The target is a DinB family protein from Ignavibacteriota, possibly a single domain of it. Its site combines an aromatic patch and a histidine-rich polar cluster, both on helices, with neighboring strands and loops.

Target sequence: MLNRKPFKEEYPEFFEGYINLVREGNIIEILSEQSQDLQETLSLFSDEDADKTYAFGKWTLKELVGHLIDNERLFVARALRISRGDKQMLPGYDQDDYVKNGRFFRRPLKELKEELLLLRAANILFFKSFDDHDLMQRGYVNDYEITVHGILFVLAGHERYHIDFIKQTYVPLISKT

Starting minibinder, 68 residues: MRNFTPRQRALLRLFKKNYDLIKSPRLRRQVAEKFGFSEDDIDDVDDDDDFDDHDAIDAFFDFLMFGR

Predicted complex (target, then binder):
Amino acid sequence: MLNRKPFKEEYPEFFEGYINLVREGNIIEILSEQSQDLQETLSLFSDEDADKTYAFGKWTLKELVGHLIDNERLFVARALRISRGDKQMLPGYDQDDYVKNGRFFRRPLKELKEELLLLRAANILFFKSFDDHDLMQRGYVNDYEITVHGILFVLAGHERYHIDFIKQTYVPLISKT
Amino acid sequence: MRNFTPRQRALLRLFKKNYDLIKSPRLRRQVAEKFGFSEDDIDDVDDDDDFDDHDAIDAFFDFLMFGR
């Protein structure tokens, strides 16, 4: 199951947009490739560039990277609990509050990159541990079911959405020498 | 009619586009409450609104994934 996209019955239809951003293939390879793509993209930025934003009231690059770090932890927490048979509905979160209270402006971009890289490396080992029984375990997203398999692809789609946005919107803000 | 911020208008457009996919009446109400509009406000949304709000898209789907 790691080598194909989830069937439509594995996730709520409203996540189809994220699923469609992800190529067909092995999710471990996809997540490894996306991690490398993101790291190479982030390496283009100085710390000063990473404090910039594209419009008033929008996240800086550091804040967006902080959101990706928090988001991966939240997705993995759901994948962990559901794969262990825990069917409890998890509490929600507010991404704007998390980014605000994370105060990522205080941290060098290098540190945020390292944290995201190490987080992904640990999670890849965790995801590699899943057999088909684990991947087919179902939990809830609000009133809708999702499989562990579906969660992994929604994580990848959400990340792809942001990687493409960084390239289109933040990379042009990089200062020229 | 002008009570909505640009972000709220983007969220309302997202809600309109996804309304039939969010089949749970409870979740529909929670989305409207979370983002400060009513379900009926989707009828007043101009489909030609050219405002693109990356943060609104992210917040909308994060709420569908993680909200309650």

All structures and binding changes here are computed rather than measured, reflecting how a structure prediction model rates each variant's interface. Each candidate is made from, and compared with, the best design so far, called the reference.

## Candidate 1: L27E/D58A

With L27E/D58A, the modelled interface deteriorates sharply. In the reference, binder Asp58 hydrogen-bonds to target His67, Gln95, His158 and His162, while binder Leu27 rests against target Asn142 and Tyr144. Alanine cannot make those bonds, and glutamate puts charge into a packing contact. Either could explain why the binder has no reliable placement.

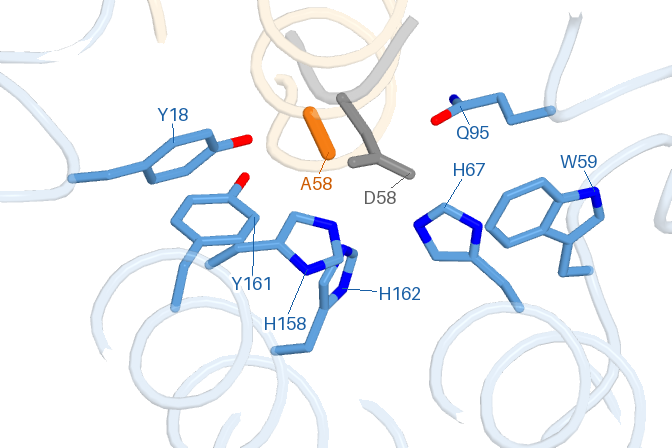
D58A near target His67, Gln95, His158 and His162, with the old side chain gray, the new one orange and target residues blue. Each close-up shows one of several predicted models, with close polar atoms joined by dashes; the text follows the consensus of the predictions, so the two can differ.

## Candidate 2: R26Y/L64D

R26Y/L64D makes the modelled interface much worse, leaving the binding mode uncertain. Tyrosine cannot replace binder Arg26's salt bridge to target Asp143. Binder Leu64 normally lies against target Phe14, probably a poor neighbor for a carboxylate.

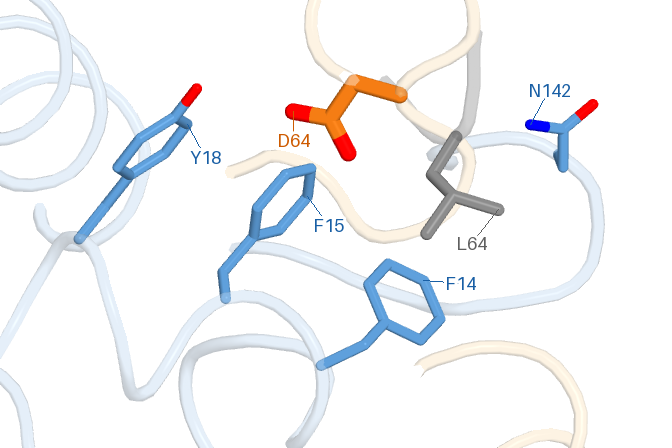
L64D laid onto the earlier pose, near target Phe14, Phe15, Tyr18 and Asn142.

## Candidate 3: S24L/L27Y

S24L/L27Y brings a large deterioration, with no dependable docking. Binder Ser24 hydrogen-bonds to target Asp143 and, like binder Leu27, sits against target Tyr144. Leucine lacks serine's hydroxyl, and both larger side chains may crowd this edge of the site.

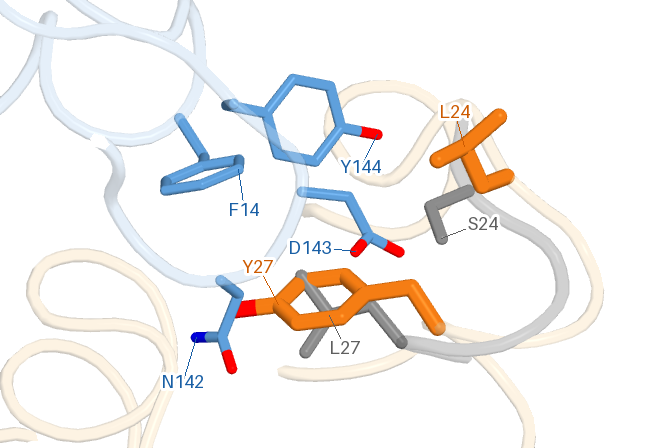
S24L/L27Y laid onto the earlier pose, beside target Asn142, Asp143 and Tyr144.

## Candidate 4: V31I/I57V

The modelled interface improves with V31I/I57V, which becomes the reference. Binder position 31 has no consistent target contact either way, and Val57 meets target Tyr161 as isoleucine does. Elsewhere, binder Asp62 gains a hydrogen bond to target Gln95. The binder may seat a little differently, but neither substitution can be credited alone.

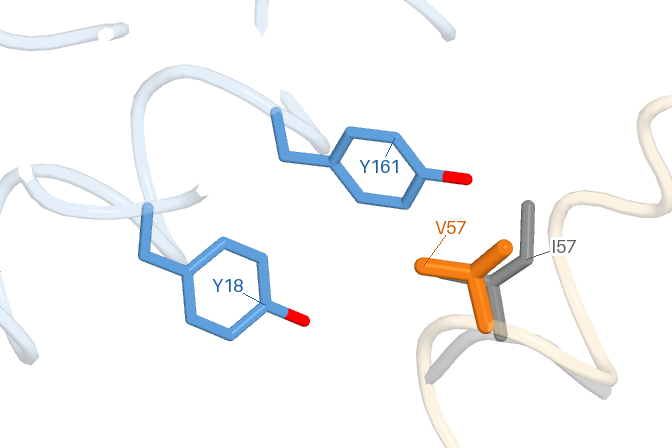
I57V beside target Tyr18 and Tyr161.

## Candidate 5: L21K/D50E

Under L21K/D50E, the modelled interface deteriorates. Binder Lys21 keeps leucine's contacts with target Glu13 and Phe14, and position 50 stays out of the interface, but binder Asp62 loses its bond to target Gln95. Despite the nearby glutamate, the aromatic ring may favor an uncharged partner.

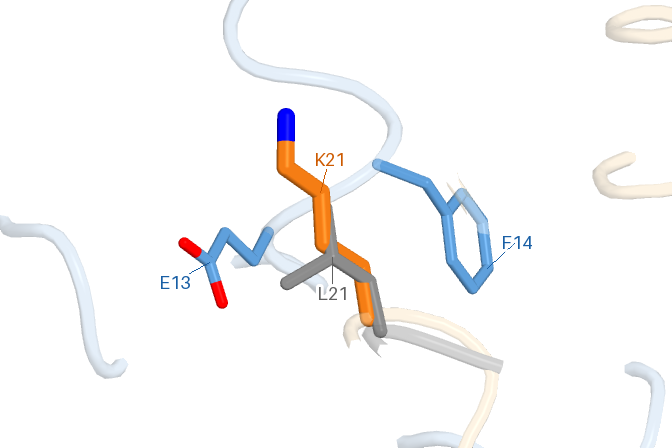
L21K beside target Glu13 and Phe14.

## Candidate 6: D58Q/F66A

D58Q/F66A causes a steep deterioration, and no trustworthy complex emerges. Glutamine removes the charge facing the target histidines. Alanine removes the binder ring that nestles among target Leu74, Phe75, Arg78 and Tyr93. Both losses are plausibly costly.

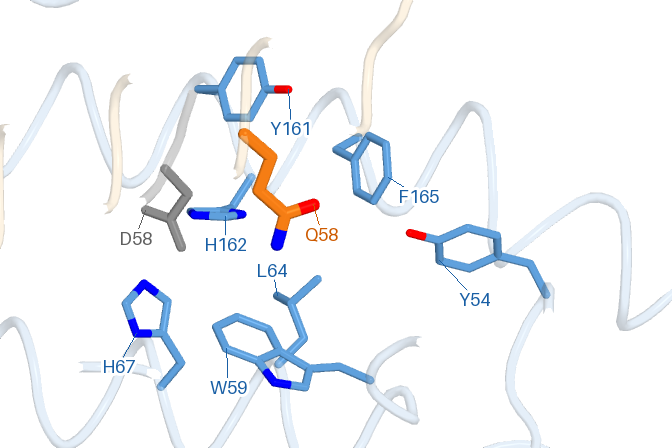
D58Q near target Trp59, His67, Tyr161 and His162.

## Candidate 7: A59Q/D62Y

A59Q/D62Y gives a poorer modelled interface. Binder position 59 only grazes the target before and after. Binder Tyr62 keeps aspartate's hydrogen bond to target Tyr93, trades the one to Gln95 for Asn71, and reaches His67, Phe75 and His158. Binder Arg7 also ends up near the like-charged target Lys58. More contact need not help, and a small acid may suit this partly polar pocket better.

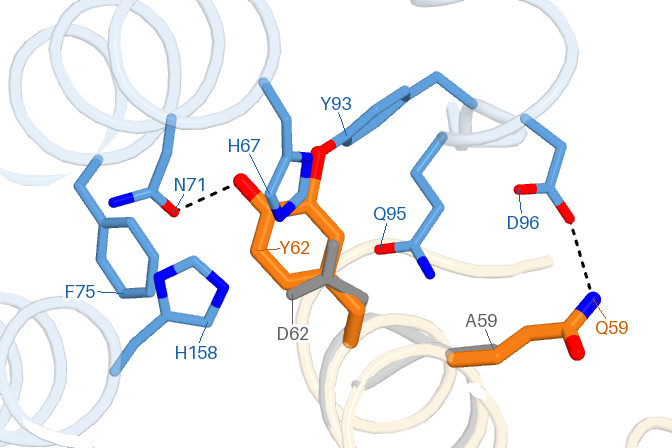
A59Q/D62Y among target His67, Asn71, Tyr93, Gln95 and Asp96.

## Candidate 8: F37V/I42E

The modelled interface deteriorates with F37V/I42E. Neither binder position touches the target consistently, before or after, although binder Asp62 loses its bond to target Gln95. Direct contacts explain little here. Shrinking one hydrophobic residue and charging another may unsettle the binder's own fold.

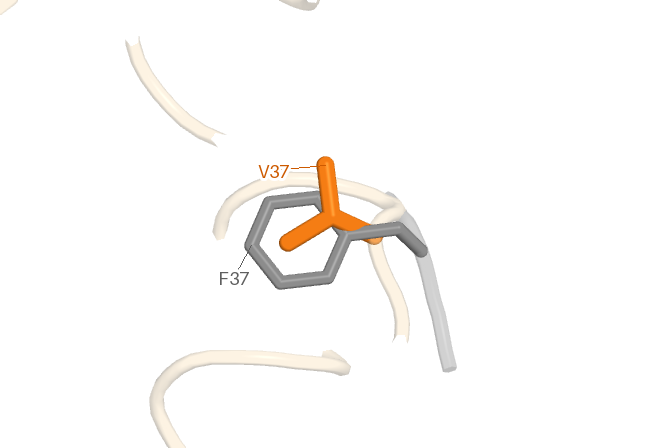
F37V, with no target residue close enough to draw.

## Candidate 9: M65L/F66W

M65L/F66W worsens the modelled interface. Binder Trp66 retains phenylalanine's contacts. Binder Leu65 still meets target Phe15, Phe75 and Val154 and adds backbone bonds to Arg78 and Tyr144, but loses Val141. Meanwhile, binder Lys23 and Ser24 lose their backbone bonds to target Tyr144, suggesting that the new arrangement comes at this loop's expense.

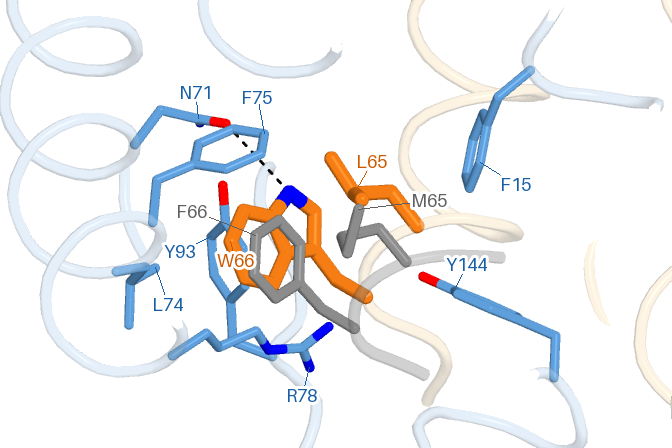
M65L/F66W among target Phe15, Leu74, Phe75, Arg78, Tyr93 and Tyr144.

## Candidate 10: R26K/H54L

After R26K/H54L, the modelled interface deteriorates severely and the binder's placement is unresolved. Lysine could in principle preserve the salt bridge to target Asp143. Leucine cannot reproduce binder His54's side-chain hydrogen bonding at target Tyr161 and His162, making it the likelier cause, though it is not tested alone.

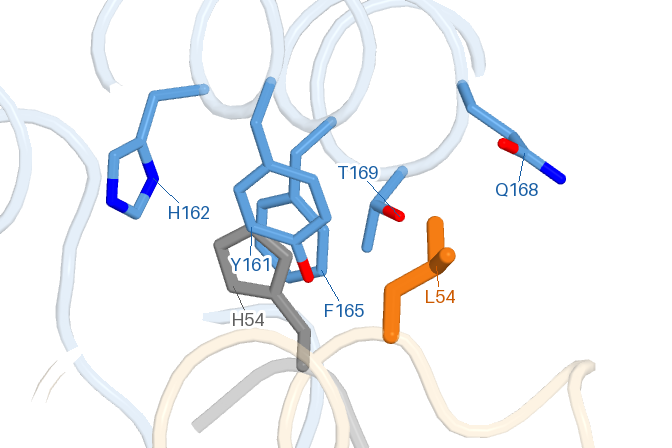
H54L beside target Tyr161, His162 and Phe165.

## Candidate 11: Q30A/F51V

Q30A/F51V improves the modelled interface, and both substitutions join the reference. Binder Gln30 only brushes target Asn142, and alanine gives that up, while position 51 has no lasting target contact either way. Binder Arg26 gains a hydrogen bond to target Asn142, and binder Phe66 loses its backbone bond to target Gly92. Trimming position 30 might make room for Arg26, but an indirect effect of Val51 is also possible.

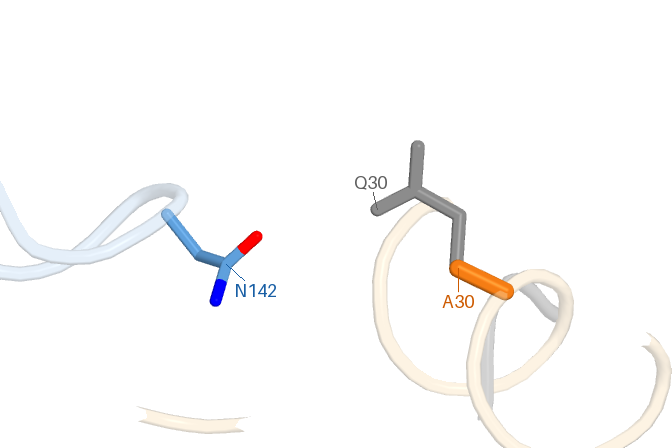
Q30A near target Asn142.

## Candidate 12: V57L/D58T

With V57L/D58T, the modelled interface deteriorates. Binder Leu57 reaches target Tyr18 as well as Tyr161. Binder Thr58 still touches target His67, Gln95 and His162 but makes none of aspartate's hydrogen bonds. Added packing apparently cannot replace that polar network.

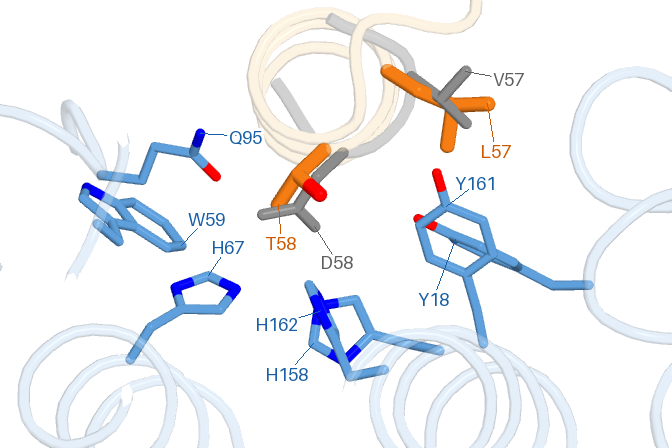
V57L/D58T near target Tyr18, His67, Gln95, Tyr161 and His162.

## Candidate 13: R7K/L21M

R7K/L21M leaves the modelled interface essentially unchanged, so the reference stays. Binder position 7 goes from a salt bridge with target Asp96 to a glancing contact, and binder Met21 keeps target Glu13 but loses Phe14. The binder's tail also lets go of target Asn142 and Met89. These contacts seem to matter less than their chemistry suggests.

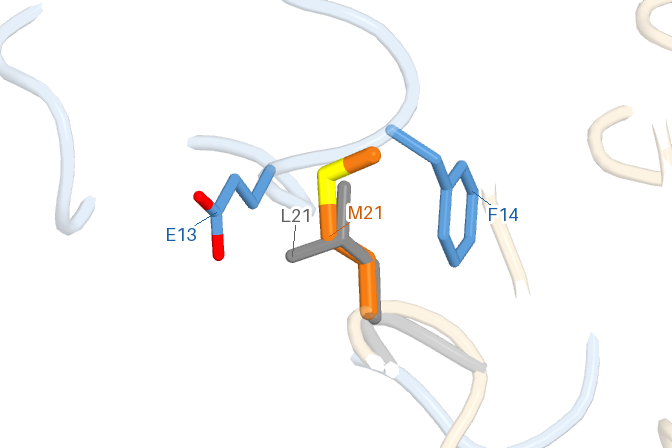
L21M beside target Glu13 and Phe14.

## Candidate 14: H54L/M65I

A large deterioration follows H54L/M65I. Binder Leu54 stays against target Tyr161 and Phe165 but loses His162. Binder Ile65 exchanges target Val141 for Tyr18 and adds backbone bonds to Arg78 and Tyr144. As in candidate 9, binder Lys23 and Ser24 release Tyr144, which suggests that branching at position 65 disturbs that contact.

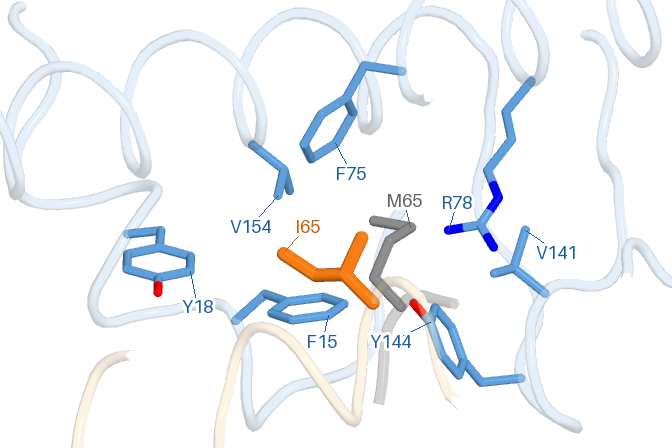
M65I among target Phe15, Tyr18, Phe75, Val141, Tyr144 and Val154.

## Candidate 15: F63R/M65V

F63R/M65V leaves the modelled interface far worse, without a credible docked arrangement. Binder Phe63 bonds to target Asn142 through its backbone, so arginine's effect is hard to read. Valine is probably too short to fill methionine's place among target Phe15, Phe75, Val141 and Val154.

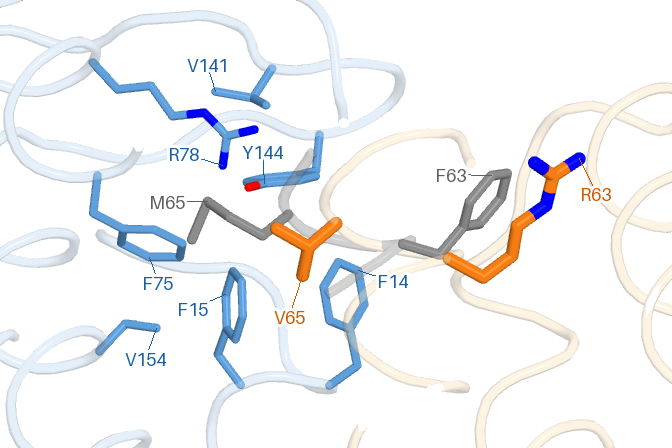
F63R/M65V near target Phe14, Phe15, Phe75, Val141 and Val154.

## Candidate 16: L21Y/L64W

The modelled interface deteriorates greatly with L21Y/L64W, and the binder cannot be placed reliably. In the reference, both binder leucines lean on target Phe14, with Leu64 also meeting Phe15. Two bulky rings may overfill that shared space.

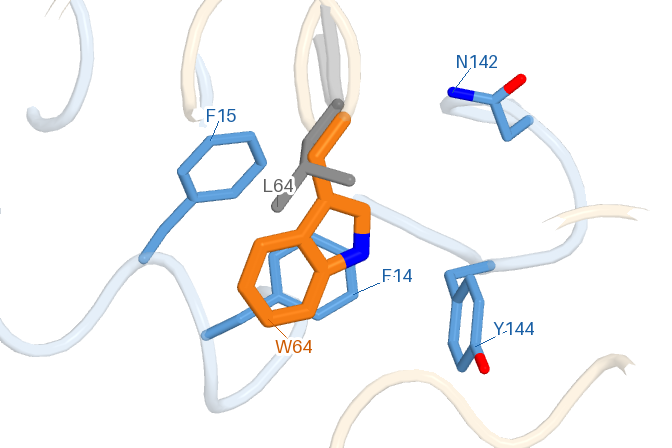
L64W laid onto the earlier pose, near target Phe14, Phe15, Asn142 and Tyr144.

## What the predictions favor

The best design is candidate 11, carrying Q30A/V31I/F51V/I57V, with a modelled interface far better than the starting one.

Final sequence: MRNFTPRQRALLRLFKKNYDLIKSPRLRRAIAEKFGFSEDDIDDVDDDDDVDDHDAVDAFFDFLMFGR

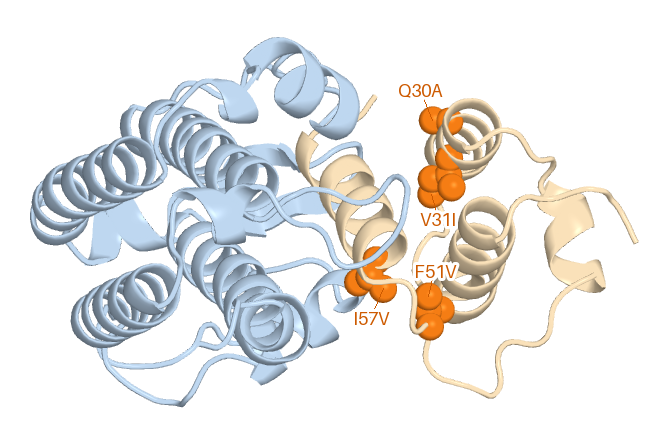
The final complex, with the target pale blue, the binder pale orange and side chains that differ from the start as orange spheres.

The binder's fourth helix carries most of the interface. The predictions favor histidine at binder position 54 and small acids at 58 and 62, facing the target's histidines, Gln95 and Tyr93. Against the target's hydrophobic surface, they favor leucine at 64, flexible, unbranched methionine at 65 and phenylalanine at 66, alongside the untested Phe61. Beside target Asn142, Asp143 and Tyr144, the preferred binder residues are a small polar Ser24, a cationic Arg26 and an aliphatic Leu27.

The changes to avoid appear to be stripping hydrogen bonds from the polar cluster, adding charge or bulk against target Phe14, and branching at binder position 65. The predicted gains come from modest substitutions at the rim or away from the target, with the central contacts left in place. Because every candidate pairs two substitutions, these single-position preferences remain inferences.